# Substitutions in a minibinder against RNA 2',3'-cyclic phosphodiesterase

The target is RNA 2',3'-cyclic phosphodiesterase from Nitrosomonadaceae.

Target sequence: MAEETRQKAVRLFFAIWPDKETCMQLDRLTGRLASVCEGRKTKAENIHLTLVFVGEVNASQVEALCRAADEIEGHGVRAFDLVIERICVWKRKNIVYAEINEVPRPLMDLVEALQSSLSLVGFSLEERSYKPHITLMRNASCKTLPERAEPMVWRAREWVLVKSDQTSDGPVYTPIGRWFLKGDQRMINSLNHQR

Starting binder: QRFRLSPEQIARLREFAEAGSPRQRREQSATLRQAVEANERGDSEEVRRLFLLLARQILGSNALGSEEFFAFLRLVREIMREQRQQQQ

Co-folded model of the target and the binder:
């Protein structure tokens, strides 16, 4: 019954997308890695940090996910910065990724709240602990891998629900919902300006 | 056998069930009592159903402050993870 409904489903995940400058820095890094690694580099527009993978859902489940996200936003999660300076390889998966230095507590609060909310909506929780990472290359084979990169600071201020579509040219990601982290005084001033 | 609430988990749920209006607290208390009774007789499917209902009632009360809200969601996650581990 659920699998028959799934044929009309969309594939979703929650994520944080980098701002333009951070995206360009990560894309430059990925380009340098591609000169020393074989594999498929992540397109600049696809570079992101996954918060929670959801999987295939129907329309009523999308609505439930958005209501849960609204509730989390309403209670507030502090904005945070992600520090990136390490490059790693999952040799078994052939993935080159950037690691997050000292995972911020607000990031873990957000991920844990999302995981709980998904379980209440009826989704199964991932058994493995959350390991924040930024995929830079897939199907990667590297002769040498620099373990360090010039430090980057990715300032996280919003998070999104993203639809994933597979195409012959790789995945296409479309944001379908957006929520904000708390602590940006400029956002408060912007709301006061919108009468 | 498989979905069970420990005495510590029941005590923590009872604390969160104090949220809301008197009507909401009565509803939450009734649901928790039913969950405890199902838990005592080992009716795992009923315990799971009543736990999920209780969680939706507590969140739906809109009475939790932000710290309590995130603490409650952590409790939910903890309970759901432990049940998965018990299933192996």
């Amino acid at each position: 019954m659920a699998e028959e409904t799934r044929q009309k489903a969309v594939r979703l995940f929650f994520a944080i997308w980098p701002d333009k400058e951070t995206c360009m820095q990560l894309d430059r890094l990925t380009g340098r890695l591609a000169s020393v690694c074989e594999g498929r580099k992540t397109k600049a527009e696809n570079i992101h940090l996954t918060l929670v993978f959801v999987g295939e859902v129907n329309a009523s489940q999308v609505e439930a996910l958005c209501r849960a996200a609204d509730e989390i936003e309403g209670h507030g999660v502090r904005a945070f910065d992600l520090v990136i300076e390490r490059i790693c390889v999952w040799k078994r998966k052939n993935i080159v990724y950037a690691e997050i230095n000292e995972v911020p507590r607000p990031l873990m609060d957000l991920v844990e709240a999302l995981q709980s909310s998904l379980s209440l909506v009826g989704f199964s929780l991932e058994e493995r602990s959350y390991k924040p990472h930024i995929t830079l290359m897939r199907n990667a084979s590297c002769k040498t891998l620099p373990e360090r990169a010039e430090p980057m600071v990715w300032r996280a201020r919003e998070w999104v629900l993203v639809k994933s579509d597979q195409t012959s040219d790789g995945p296409v990601y479309t944001p379908i919902g957006r929520w904000f982290l708390k602590g940006d005084q400029r956002m408060i001033n912007s709301l006061n300006h919108q009468r | 056998q498989r979905f069970r609430l420990s005495p510590e988990q029941i005590a923590r749920l009872r604390e969160f069930a104090e949220a809301g209006s008197p009507r909401q607290r009565r509803e939450q208390s009734a649901t928790l009592r039913q969950a405890v009774e199902a838990n005592e007789r080992g009716d795992s499917e009923e315990v799971r159903r009543l736990f999920l209902l209780l969680a939706r009632q507590i969140l739906g009360s809109n009475a939790l402050g932000s710290e309590e809200f995130f603490a409650f969601l952590r409790l939910v996650r903890e309970i759901m993870r432990e049940q998965r581990q018990q299933q192996q």

All structures and outcomes here are computed predictions, not measurements, and real binding may differ.

## Design 1: L59W/R84W

Two binder residues become tryptophan: Leu59 in helix 3, which grazes target Glu71 and Leu120, and Arg84 in helix 4, which rests against target Leu125 and hydrogen-bonds to its backbone. Predicted affinity falls sharply from the starting design, which remains the incumbent. No reliable binding position emerges, perhaps because one or both bulky rings lack room.

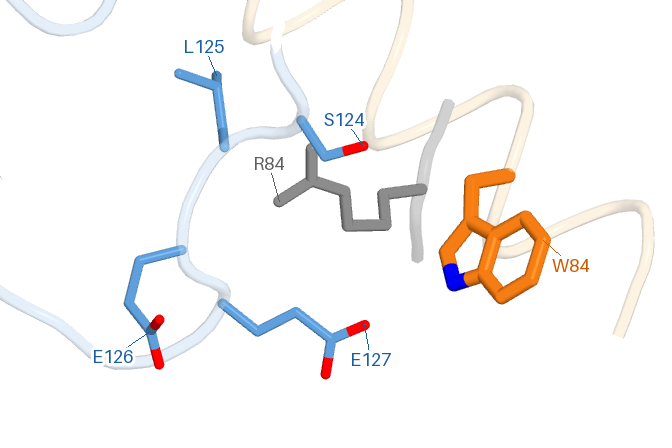
R84W, overlaid on the earlier design's pose near target Leu125 and Glu127, with the old side chain gray, the new one orange and target residues blue. In every panel, a dashed line is a polar contact in that particular model; only those that persist from model to model count as bonds in the text.

## Design 2: L64F/L73T

Binder Leu64, a loop residue brushing target His75, becomes phenylalanine. Leu73, which lies against target Ala113 and Ser116 from helix 4, becomes threonine. The result is a large predicted loss, with the binder's placement uncertain. Short, β-branched threonine may cover the target helix poorly, though the loop substitution could also be responsible.

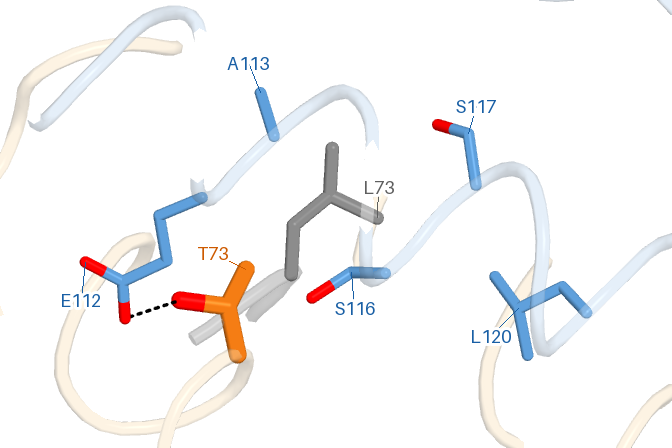
L73T beside target Ala113, Ser116 and Ser117.

## Design 3: F69L/F70Y/V76M

Leucine replaces binder Phe69, which contacts target Glu71, Ile72 and His75. Tyrosine replaces Phe70, nestled among target Ile72, His75, Gly76, Val77 and Ala113, and methionine replaces Val76, next to target Ser116 and Leu120. Together they are expected to hurt badly, and no convincing complex forms. Losing one ring, or pushing a hydroxyl into a largely nonpolar site, could disrupt the packing.

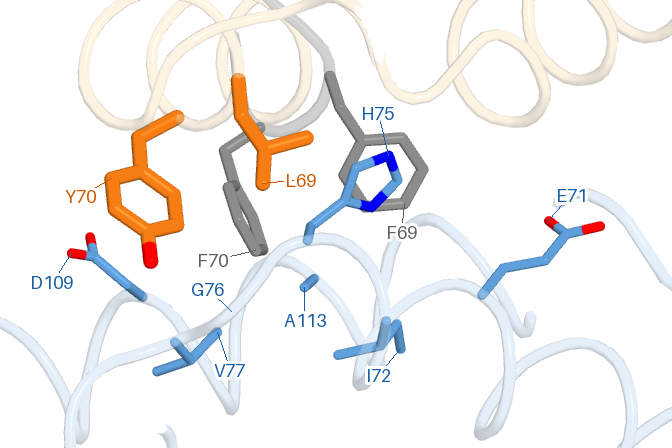
F70Y and F69L with target Glu71, Ile72, His75 and Val77.

## Design 4: L73F/R84S

Binder Leu73, against target Ala113 and Ser116, becomes phenylalanine, while Arg84, bonded to the backbone of target Leu125, becomes serine. Predicted affinity falls. Phe73 keeps the old contacts and adds target Ser117, but Ser84 makes no lasting contact. Either the rigid ring fits awkwardly or the lost arginine contacts outweigh the addition.

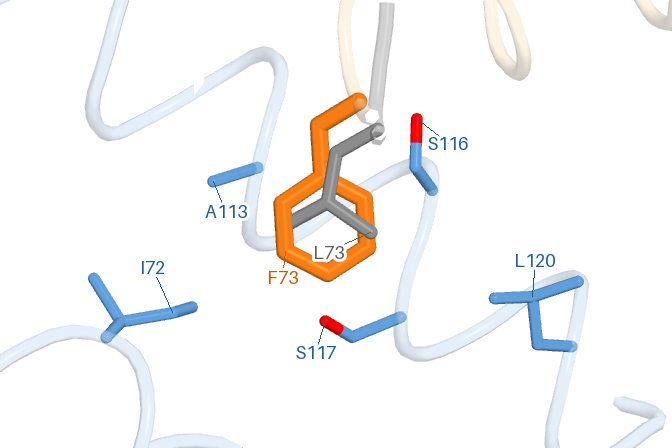
L73F facing target Ala113, Ser116 and Ser117.

## Design 5: L59N/F70V/L73K

Asparagine replaces the binder's lightly engaged Leu59. Valine replaces Phe70, which spans target Ile72, Val77 and Ala113, and lysine replaces Leu73 beside target Ala113 and Ser116. The predicted effect is strongly negative, leaving no dependable pose. Plausibly valine leaves a gap and lysine buries an unpaired charge, but their effects cannot be separated.

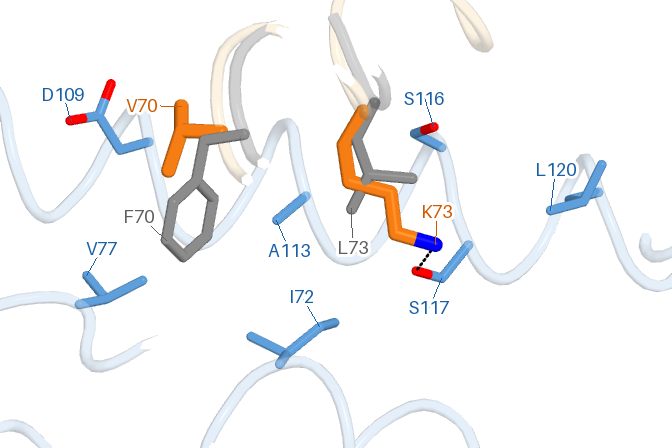
L73K and F70V near target Ile72, Val77, Ala113 and Ser116.

## Design 6: S66T/R84I

Binder Ser66 and Arg84, hydrogen-bonded to the backbones of target His75 and Leu125 respectively, become threonine and isoleucine. Predicted affinity is about unchanged, so the starting design stays. Thr66 adds a hydrogen bond to His75, while Ile84 touches Leu125 without bonding. The arginine's bond may be dispensable, or the changes may cancel.

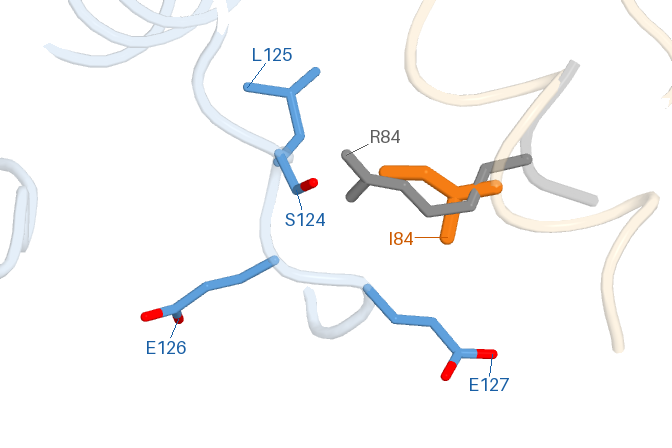
R84I alongside target Ser124, Leu125 and Glu127.

## Design 7: F69Y/R77Y/M80R

Tyrosines replace binder Phe69, on target Glu71, Ile72 and His75, and Arg77, which contacts target Glu112 and hydrogen-bonds to Gln115. Arginine replaces Met80, on target Ser119. A large predicted gain makes this the incumbent, and all three substitutions carry forward.

Tyr69 keeps the same neighbors. Tyr77 loses the Gln115 hydrogen bond but still lies against Glu112 and Gln115, and Arg80 adds a hydrogen bond to Ser119. Elsewhere, binder Arg74 forms a salt bridge with target Glu112, Phe70 reaches target Asp109, and Ser66 gains a bond to target His75. Binder Val76 and Arg84 lose their packing against target Leu120 and Leu125, respectively. A flat ring at 77 and a long hydrogen-bond donor at 80 may suit this polar stretch of helix, though neither is tested alone.

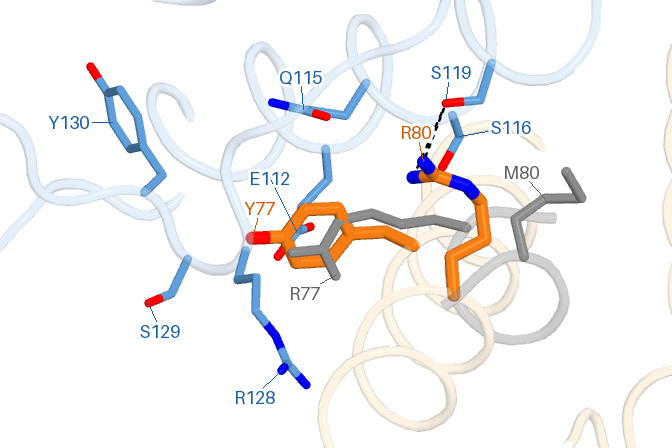
R77Y and M80R along target Glu112, Gln115, Ser116 and Ser119.

## Design 8: L59H/S66R

Binder Leu59, just within reach of target Leu120, becomes histidine, and Ser66, hydrogen-bonded to target His75, becomes arginine. The predicted effect is neutral, and the incumbent stands. His59 settles against Leu120. Arg66 bonds to the backbones of target His75 and Gly76 but approaches target Arg78, where charge repulsion may offset any benefit.

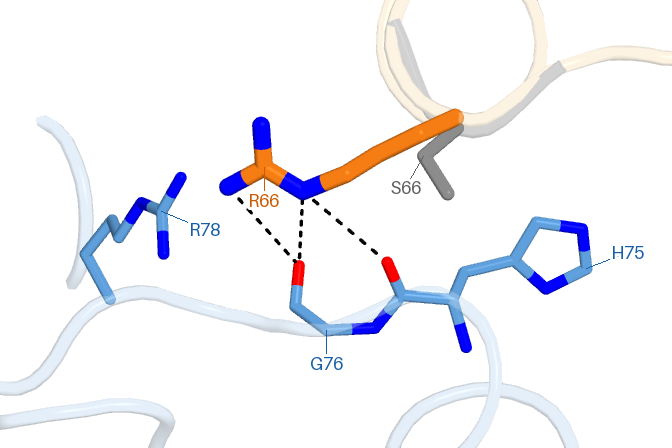
S66R near target His75, Gly76 and Arg78.

## Design 9: R56Y/Y69S/Y77R

Binder Arg56, which hydrogen-bonds to the backbone of target Leu120, becomes tyrosine. Tyr69, on target Glu71, Ile72 and His75, becomes serine, and Tyr77, on target Glu112 and Gln115, reverts to arginine. Predicted affinity falls steeply, and the binder cannot be placed reliably. The starting design docks with Arg77, so suspicion also falls on the missing ring at 69 and the loss of Arg56.

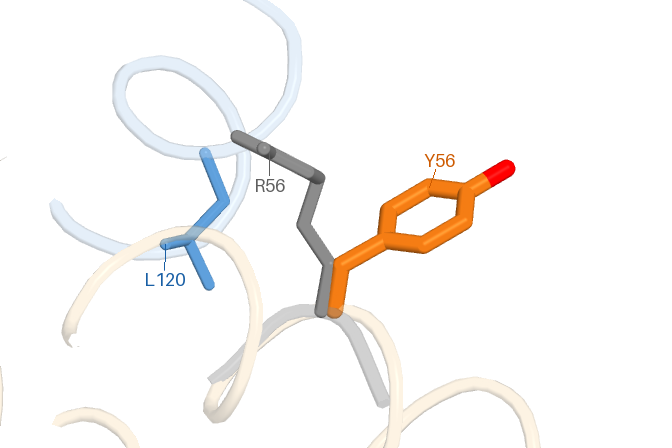
R56Y beside target Leu120, with the variant overlaid on the earlier design's pose.

## Design 10: S66P/Y69F

Proline replaces binder Ser66, a hydrogen-bond partner of target His75, and Tyr69, against target Glu71, Ile72 and His75, returns to phenylalanine. Predicted affinity holds roughly level, and neither substitution is kept. Phe69 preserves the ring's contacts. Pro66 only skims His75, which now bonds to the backbone of binder Leu64. The Tyr69 hydroxyl thus seems unnecessary, suggesting that design 7 owes more to positions 77 and 80.

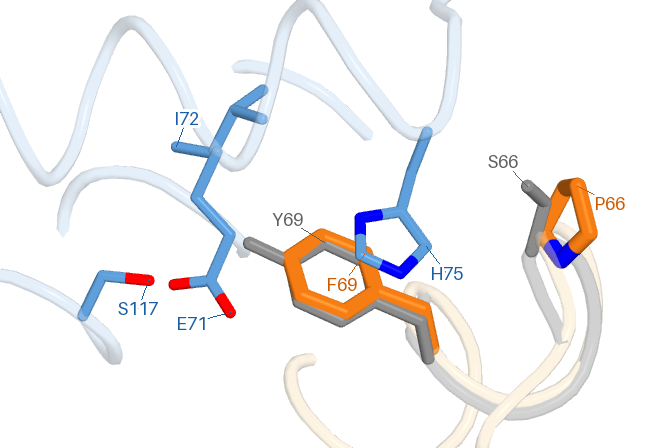
Y69F and S66P with target Glu71, Ile72 and His75.

## Design 11: Y69M/Q85L

Binder Tyr69, covering target Glu71, Ile72 and His75, becomes methionine, and Gln85, which has no persistent target contact, becomes leucine. The pair is expected to hurt greatly, and no trustworthy pose remains. Because Gln85 lies outside the interface, the likelier cause is that flexible methionine cannot reproduce the ring's flat packing surface.

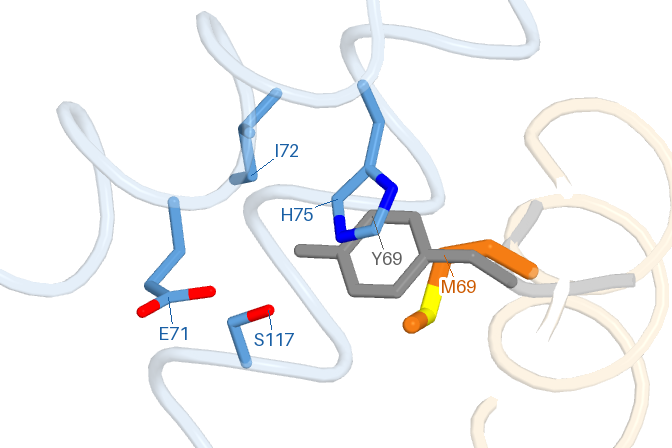
Y69M near target Glu71, Ile72 and His75.

## Design 12: R80H/R84S

Histidine replaces binder Arg80, hydrogen-bonded to target Ser119. Serine replaces Arg84, which in the incumbent contacts target Glu127 and Arg128 and bonds to the Glu127 backbone. There is no clear predicted gain or loss, so design 7 remains the incumbent. His80 turns to target Leu125, Ser84 hardly reaches Glu127, and binder Phe70 loses target Asp109. Binder Arg81 takes over the Glu127 backbone bond, which may compensate.

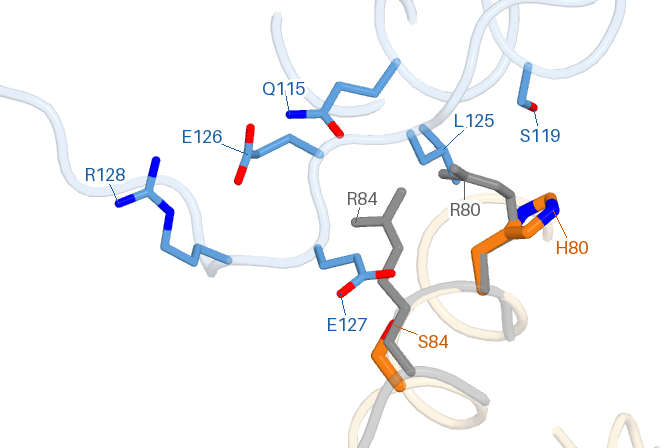
R80H and R84S among target Ser119, Leu125, Glu127 and Arg128.

## Design 13: L52V/L73M

Binder Leu52, in marginal contact with target Leu120, becomes valine, and Leu73, on target Ala113 and Ser116, becomes methionine. Predicted affinity rises, and this design becomes the incumbent. Met73 keeps the leucine's contacts and extends to target Ser117. Binder Val52 and Val76 both press against Leu120, while Ser66 gives up a bond to target His75.

Phe73 also reaches Ser117 in design 4, so that contact alone is no explanation. Methionine's flexibility may allow a better fit, or closer packing around Leu120 may matter more.

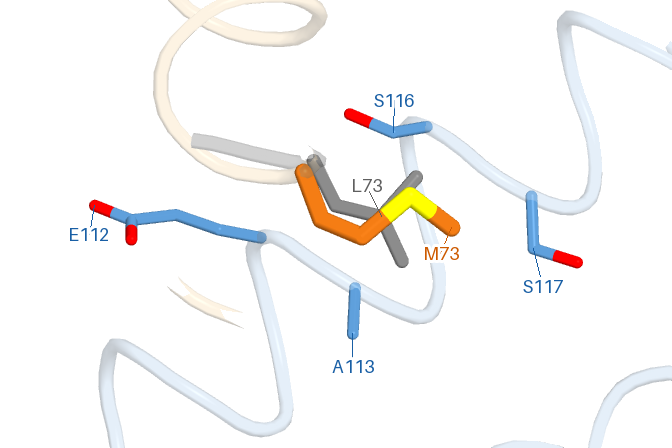
L73M facing target Ala113, Ser116 and Ser117.

## Design 14: A35L/R56Q/R84A

Binder Ala35, in helix 2 with no regular target partner, becomes leucine. Arg56, bonded to the backbone of target Leu120, becomes glutamine, and Arg84, touching target Glu127, becomes alanine. Predicted affinity scarcely moves, and the incumbent is retained. Leu35 stays unengaged, Gln56 makes the same bond and Ala84 still meets Glu127, suggesting that neither arginine's charge is essential.

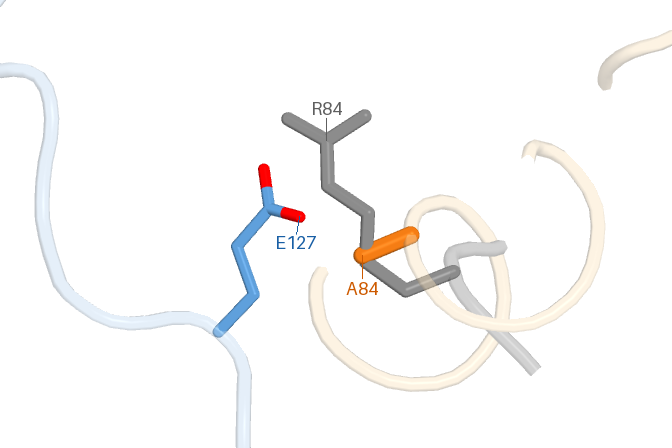
R84A next to target Glu127.

## Design 15: R56Y/Y69W/Y77R

Tyrosine replaces binder Arg56, the backbone partner of target Leu120. Tryptophan replaces Tyr69, on target Glu71, Ile72 and His75, and arginine replaces Tyr77, on target Glu112 and Gln115. The predicted loss is large, with no credible binding arrangement. Tryptophan may be too big, but design 9 shares R56Y/Y77R and fares similarly, so position 69 cannot be singled out.

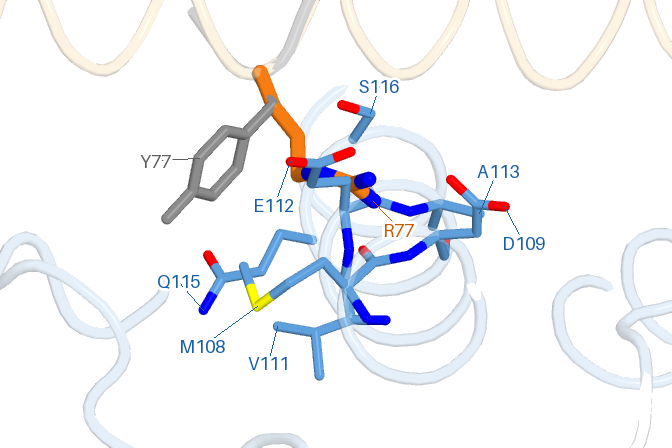
Y77R beside target Glu112, Gln115 and Ser116.

## What the predictions favor

Design 13 is the best overall, carrying L52V/F69Y/L73M/R77Y/M80R, with a confidently modelled interface and a large predicted gain over the start.

Final binder: QRFRLSPEQIARLREFAEAGSPRQRREQSATLRQAVEANERGDSEEVRRLFVLLARQILGSNALGSEEYFAFMRLVYEIRREQRQQQQ

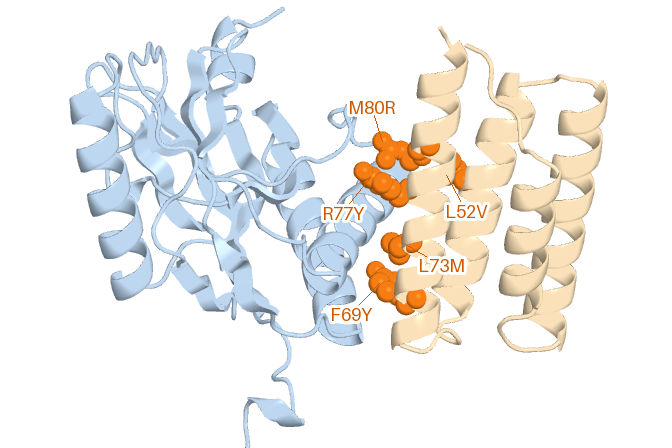
The final complex, with the target pale blue, the binder pale orange and side chains that differ from the start as orange spheres.

Binder helix 4 carries most of the interface. The predictions favor phenylalanine or tyrosine at 69 and phenylalanine at 70, covering the patch around target Ile72 and His75. Position 73 appears to need a nonpolar, adaptable side chain against target Ala113 and Ser116. Methionine does best there when paired with Val52, which joins binder Ala55 and Val76 around target Leu120.

Binder Tyr77 and Arg80 are favored together along target Glu112, Gln115 and Ser119, although histidine is tolerated at 80. Arginine or glutamine at 56 supplies the bond to the Leu120 backbone. Binder positions 66 and 84 accept varied side chains, and extra hydrogen bonds at 66 bring no evident predicted gain.

The predictions disfavor removing the ring at 69, altering Phe70, putting polar residues or phenylalanine at 73, introducing tryptophan at the positions tried, and combining R56Y with Y77R. Each caution comes from designs with several substitutions, so individual blame remains an inference.